The starting design is a 71-residue minibinder modelled against an OsmC family peroxiredoxin from an Anaerolineales bacterium. No binding has been measured: every structure and outcome here is computed.

Target: MGFIGQNTRGGTVQMGEIDGQPGIAPMEMLLLGLAGCTGVDVAHILRKKRAHLDDLEITVRAWRADQHPKVYVEIEIQYLLWGDLKPKDVEQAIQLSEEKYCSASAMLGKTAKIHSTYKILPPEERTQ

Starting design: GREVVKVYSHYLLFYSLVDSLEENGRSREEKEAIFERYMRYAEASLERRGDPALEAEYRAIFAALERLYLG

Predicted starting complex, target first:
Amino acid sequence: MGFIGQNTRGGTVQMGEIDGQPGIAPMEMLLLGLAGCTGVDVAHILRKKRAHLDDLEITVRAWRADQHPKVYVEIEIQYLLWGDLKPKDVEQAIQLSEEKYCSASAMLGKTAKIHSTYKILPPEERTQ
Amino acid sequence: GREVVKVYSHYLLFYSLVDSLEENGRSREEKEAIFERYMRYAEASLERRGDPALEAEYRAIFAALERLYLG
Repeated sequence: MGFIGQNTRGGTVQMGEIDGQPGIAPMEMLLLGLAGCTGVDVAHILRKKRAHLDDLEITVRAWRADQHPKVYVEIEIQYLLWGDLKPKDVEQAIQLSEEKYCSASAMLGKTAKIHSTYKILPPEERTQ
Repeated sequence: GREVVKVYSHYLLFYSLVDSLEENGRSREEKEAIFERYMRYAEASLERRGDPALEAEYRAIFAALERLYLG
């Protein structure tokens, strides 16, 4: 069964498969919300520091409890950042997002242990 | 992990390009070098994404920015 979500600003998202078209599972939307929330934080913080952030990818891995309602109990957030970046600036941006600004981290962190890692890559690096 | 999702920044490369082009004291030659460098960055990003539809979009944006900053 699939659903179409929408907001009041013209945004839409397909949840689940509809007419053979793949969509995002409902619980995956929570993980994408986490990735997007912290991604916006990190990108904005680094821009305010005048860092040269050229590209950003965030992978979130999550594990559920064995018992219903099978909530997320562990979450790993992996940041891949391309650019001429200082590790200390990246670490500070991630820390500020996780500890102060990212509402999704705060919410999911009530029931899940959240770990983060990062890797800085040269801007021309083609592989991850 | 059992469940994995990934997000990619959209247009972050172009925000970074514009920021670099707008730094004080850039000569035309420096702006040209910045464009050439960011075109290589864009090629790498497109390869990582594997989405051929983005190539035409990126080319159009580069052309528009080139007209604006190197006109």

The binder's strand pairs with the target's through backbone hydrogen bonds running from target L56 to A62. Its first helix lies by target R47 and D54, and its second spans target D54 and D55 and the tail around R126. This design is the current lead until a variant beats it.

The first trial is Y8R, at a strand tyrosine resting against target E57. Against the current lead, predicted binding favors the lead by a wide margin. The variant has no reliable placement. Arginine could in principle pair with that glutamate, so the ring's shape may matter more than charge.

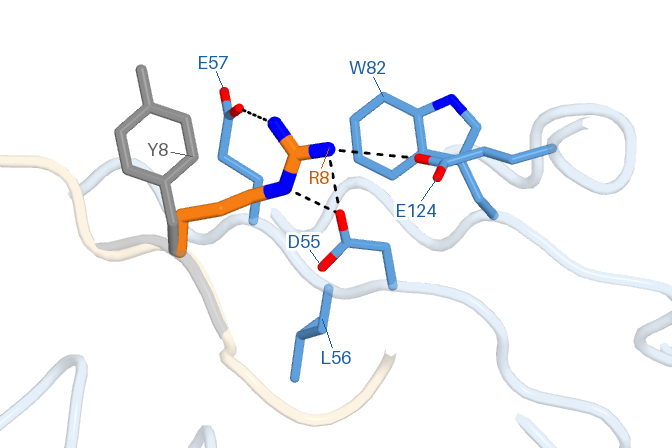
Y8R near target E57 and W82, with the old side chain gray, the new one orange and target residues blue. Dashes in these pictures mark polar contacts in a single prediction; the text follows the consensus of the predictions, so the two can differ.

The next trial combines R2I, L13F, Y15L and R49E. Binder R2 touches target W63, L13 meets target D54, Y15 grazes target R47, and R49 pairs with target D55. Per the model, the set probably impairs recognition severely. I2 and L15 make packing contacts, but F13 keeps only its backbone bond and E49 loses the salt bridge. An acid near target D55 may be unwelcome, though no change is isolated.

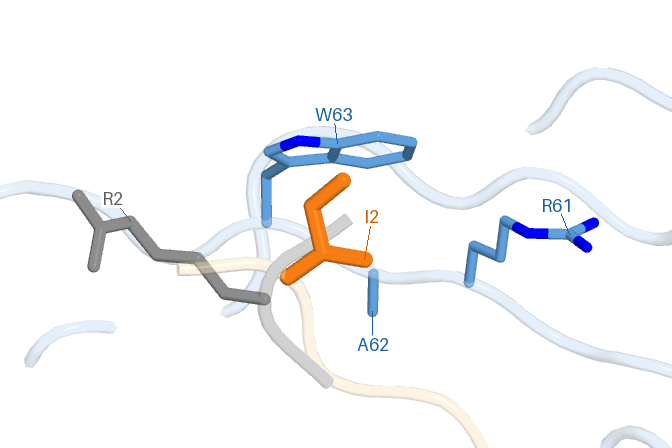
R2I beside target R61, A62 and W63.

E47D shortens a second-helix glutamate that lies against target R126 and pairs with it. The change appears to compromise predicted binding. D47 makes no lasting contact, and binder R40, E43 and R48 lose links to the tail. Aspartate keeps the charge but probably lacks the reach.

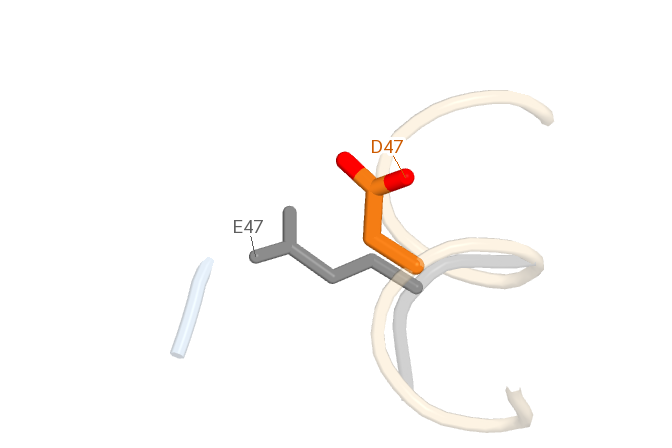
E47D, with the old binder laid onto the new pose and no target residue close enough to draw.

E3K, L12M, R40S and R48F come together. Binder E3 bonds to target A62, R64 and Y72; L12 touches target L53 to D55; R40 pairs with target E124; and R48 engages target D55, E57, W82, E125 and R126. With these in place, predicted binding is far weaker than for the current lead. No dependable complex emerges. Removing or reversing salt-bridging charges is a plausible cause, but the blame cannot be divided.

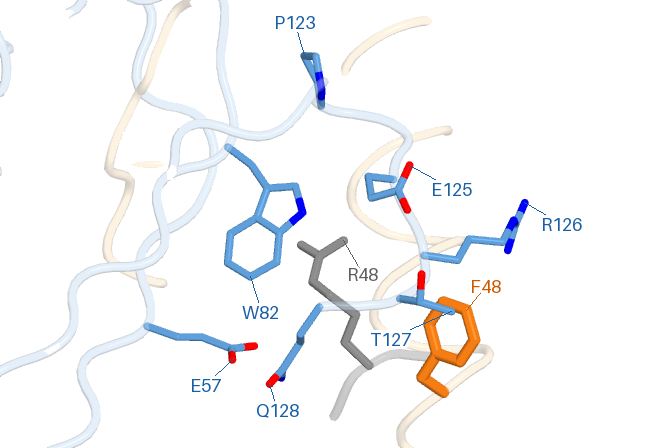
R48F laid onto the earlier pose, near target E57, W82 and R126.

R48W alone replaces the arginine that bridges target D55 and E57 and touches target W82 and the tail. In modelled binding, the advantage goes heavily to the current lead. W48 touches only target L80, and neighboring tail contacts fall away. A large ring apparently cannot replace a flexible, positive side chain here.

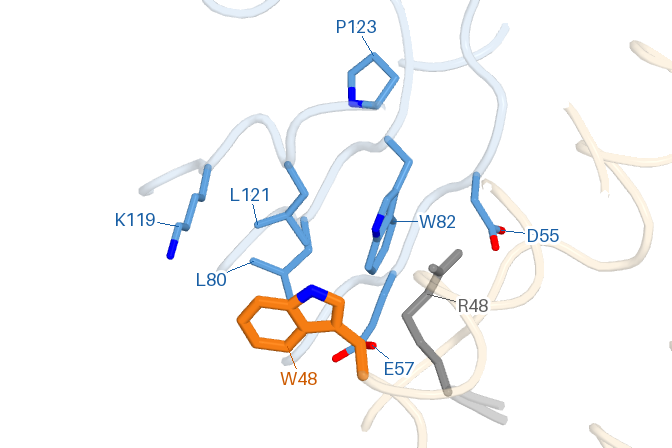
R48W among target D55, E57, L80 and W82.

E3I replaces the strand glutamate that pairs with target R64 and hydrogen-bonds to target Y72. Per the model, it probably damages recognition badly. The binder finds no convincing position. Isoleucine suits strands but can make neither side-chain bond, which suggests that those bonds anchor this end.

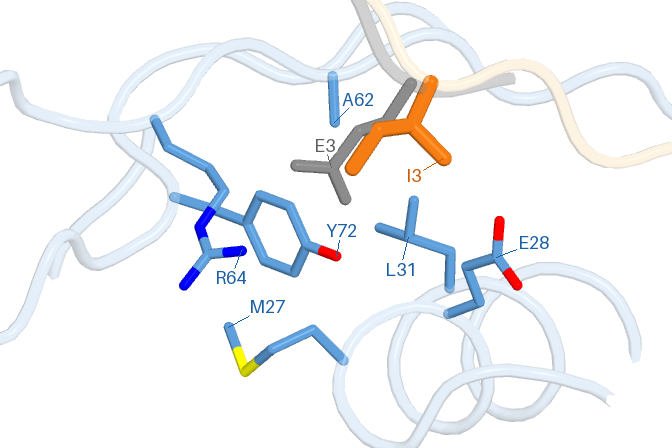
E3I near target A62, R64 and Y72.

L13F is now tried alone, at the first-helix leucine that touches target D54 and shares a backbone bond with it. It appears to weaken predicted binding sharply, leaving no trustworthy complex. The ring may fit poorly here, consistent with its failure to pack against target D54 in the earlier combination.

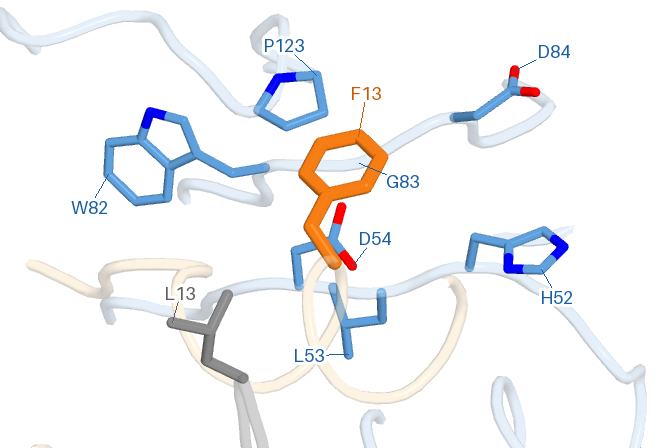
L13F laid onto the earlier pose, near target L53, D54 and W82.

K6H, L12F, D19E and R40L form the next trial. Binder K6 only brushes the target around T59, L12 touches target L53 to D55, and D19 and R40 pair with target R47 and E124 respectively. With these in place, expected binding is weaker than for the current lead. H6 bonds to target T59 and F12 reaches target A43, L53 and L56, but both salt bridges vanish. The losses may outweigh the new contacts.

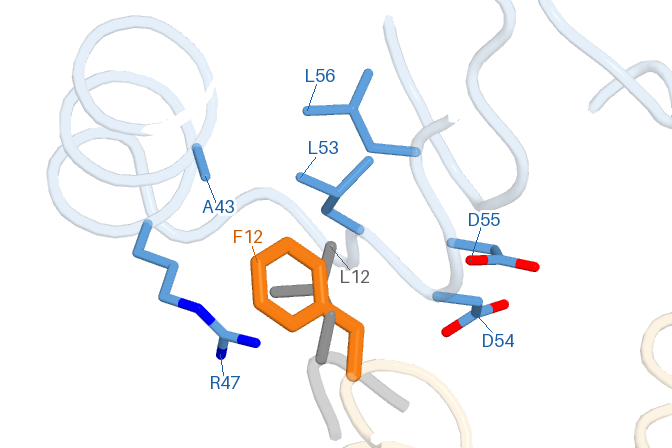
L12F among target A43, L53 and L56.

S45L replaces a second-helix serine that hydrogen-bonds to target D55. In predicted binding, the advantage goes to the variant, which becomes the current lead. L45 rests against target D55, while binder S16 and S20 gain hydrogen bonds to target H52. Leucine favors helices and covers more surface, which may seat the binder well enough to repay the lost bond.

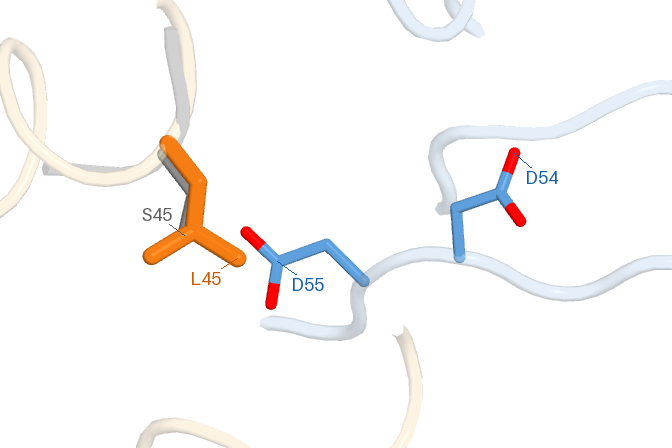
S45L beside target D54 and D55.

R2E reverses a charge that lies against target W63 and close to the likewise positive target R61. Per the model, it probably leaves recognition intact, and the current lead stays. E2 keeps the packing and adds a salt bridge to target R61. An ion pair on a terminal loop may be worth little.

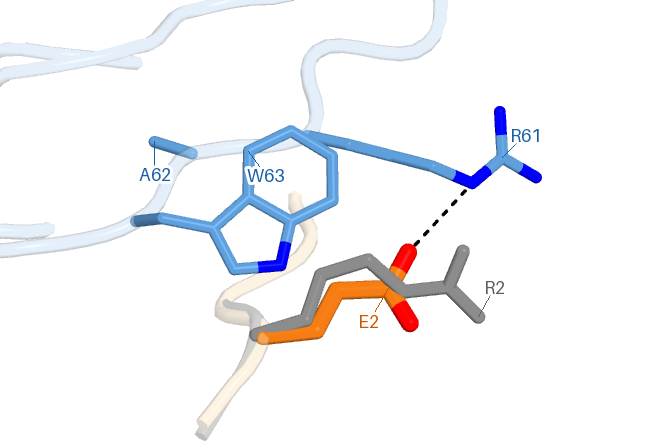
R2E beside target R61 and W63.

L12K alters a leucine that, in the current lead, nestles against target A43 and L53. It appears to reduce predicted binding greatly. K12 still touches target L53 and bonds to its backbone, but leaves target A43, and binder S16 loses its bonds to target H52 and D54. This nonpolar patch probably tolerates a charge poorly.

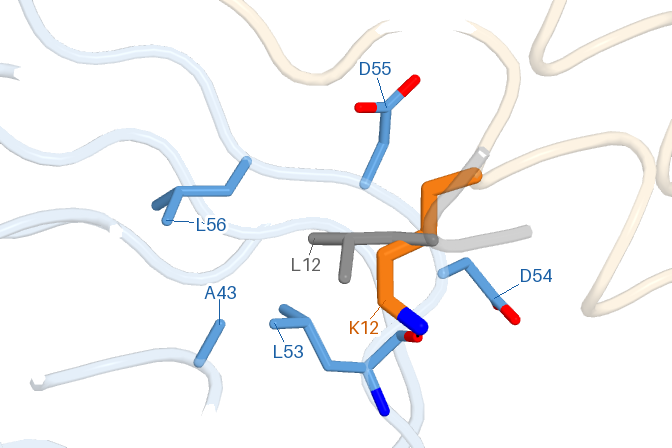
L12K near target A43, L53 and D54.

R48A trims away the arginine linking target D55, E57, W82 and the tail. With it in place, modelled binding is far weaker than for the current lead. A48 touches only target R126, and binder L45 slips off target D55. Since tryptophan also fares badly, arginine's charge and hydrogen bonding probably matter more than size alone.

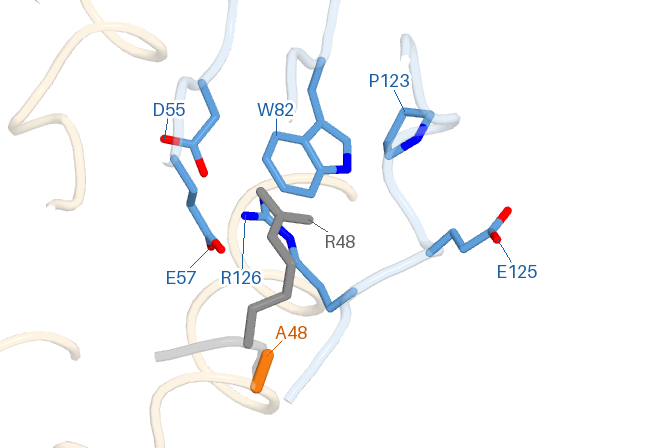
R48A near target D55, E57, W82 and R126.

Next come R2F, V5W, V7M and Y41D. Binder R2 touches target R61 and W63, V5 meets target E28, L31 and L32, V7 meets target A35 and I58, and Y41 covers target D54, P123 and E124. Predicted binding strongly favors the current lead. The variant cannot be placed with confidence. Crowding at the valine sites and an acid among acids are both possible, unseparated causes.

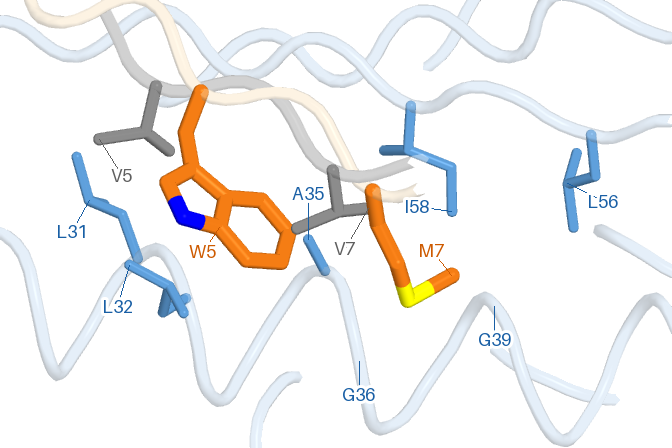
V5W and V7M near target L31, L32, A35 and I58.

Y41E singles out the tyrosine covering target D54, P123 and E124. Per the model, it probably impairs recognition. E41 pairs with target R126 but sits close to negative target D54, and binder R40, E43 and A44 lose tail contacts. Lost ring packing and repulsion likely outweigh the new bridge.

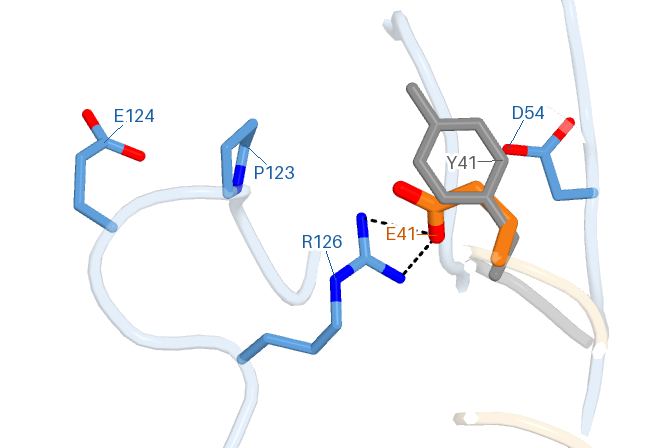
Y41E among target D54, P123, E124 and R126.

R2E returns with S20T, E30D and A42L. Binder R2 lies against target R61 and W63, S20 bonds to target H52, and E30 and A42 have no persistent target contact. The set appears to boost predicted binding greatly and becomes the current lead. E2 pairs with target R61, T20 keeps the bond to target H52, and D30 and L42 stay off the target. Binder E3 and S16 gain packing, while E43 and R49 lose salt bridges. These contacts do not explain so large a gain, and R2E alone is neutral. Better packing within the binder is one untested possibility.

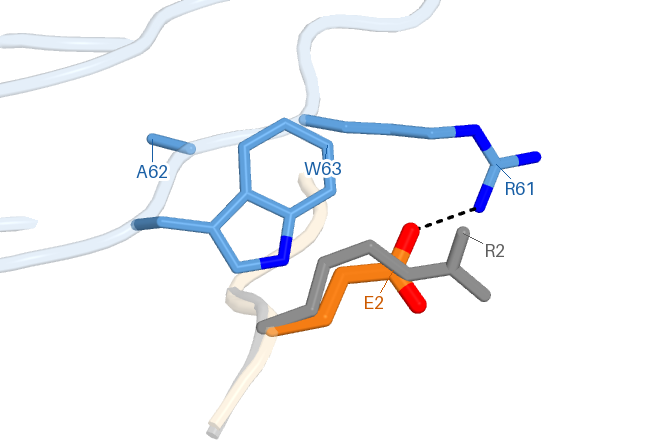
R2E beside target R61, A62 and W63.

V4Y, D19N, Y41N and R48Q follow. Binder V4 touches target R61, D19 pairs with target R47, Y41 covers target D54, P123 and E124, and R48 pairs with target D55 while touching target W82 and the tail. With these in place, predicted binding is far weaker than for the current lead. Y4 keeps its contact, N41 bonds to target D54, and Q48 touches target L80 and W82, but both salt bridges and the ring packing at 41 disappear. That fits the single changes at 41 and 48 without identifying a culprit.

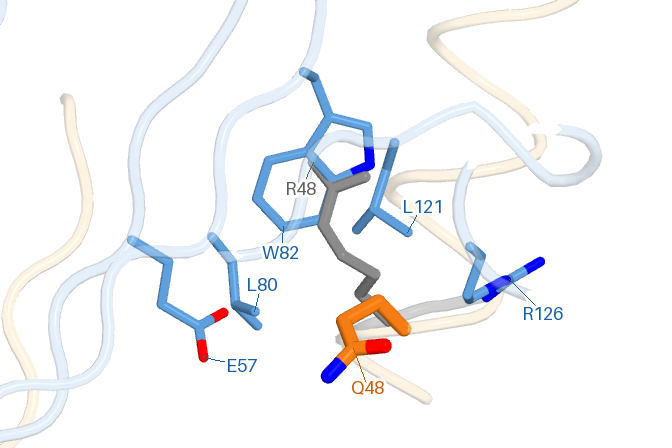
R48Q near target L80, W82 and R126, with the old binder laid onto the new pose.

G1E adds an acid at the binder's first residue, which only skims target A62 and W63. Against the current lead, predicted binding is a tie, so the change is not kept. E1 is just as loosely engaged, probably too peripheral to matter.

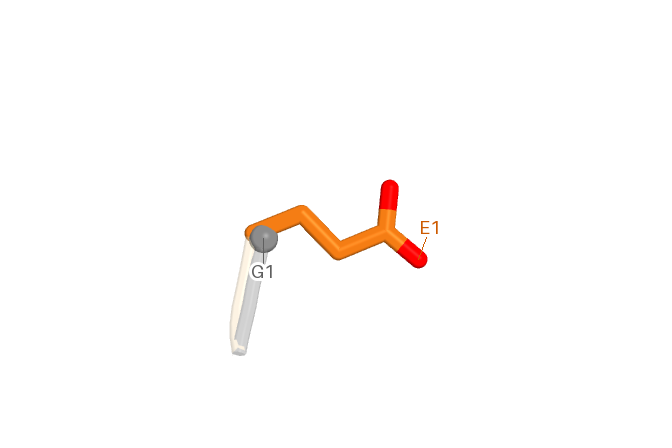
G1E, with no target residue close enough to draw.

The best design carries R2E, S20T, E30D, A42L and S45L. It is predicted to bind far better than the start, with a confidently modelled interface.

Final design: GEEVVKVYSHYLLFYSLVDTLEENGRSREDKEAIFERYMRYLEALLERRGDPALEAEYRAIFAALERLYLG

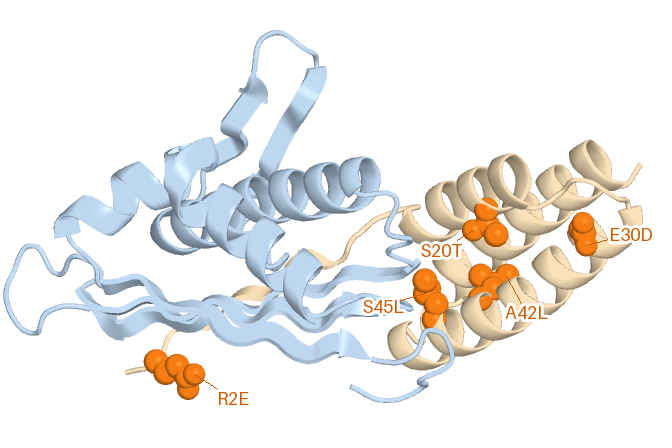
The final complex, target pale blue and binder pale orange, with side chains that differ from the start as orange spheres.

The predictions favor a binder strand paired along target L56 to A62, with glutamate at 3 for target R64 and Y72 and tyrosine at 8 over target E57. Compact valines at 5 and 7 face the target's nonpolar surface, though they are varied only in combination. On the first helix, the model prefers leucine at 12 against target L53 and at 13 against target D54. Aspartate at 19 pairs with target R47, again without an isolated test.

On the second helix, the predictions favor tyrosine at 41, leucine at 45 against target D55, glutamate at 47 to reach target R126, and arginine at 48 between target D55 and the tail. Binder positions 1 and 2 tolerate an acid, while T20, D30 and L42 are supported only as a set with E2. The changes to avoid are a positive charge at 8 or 12, a nonpolar residue at 3, a ring at 13, an acid at 41, a shorter side chain at 47, and any of the tested replacements for R48.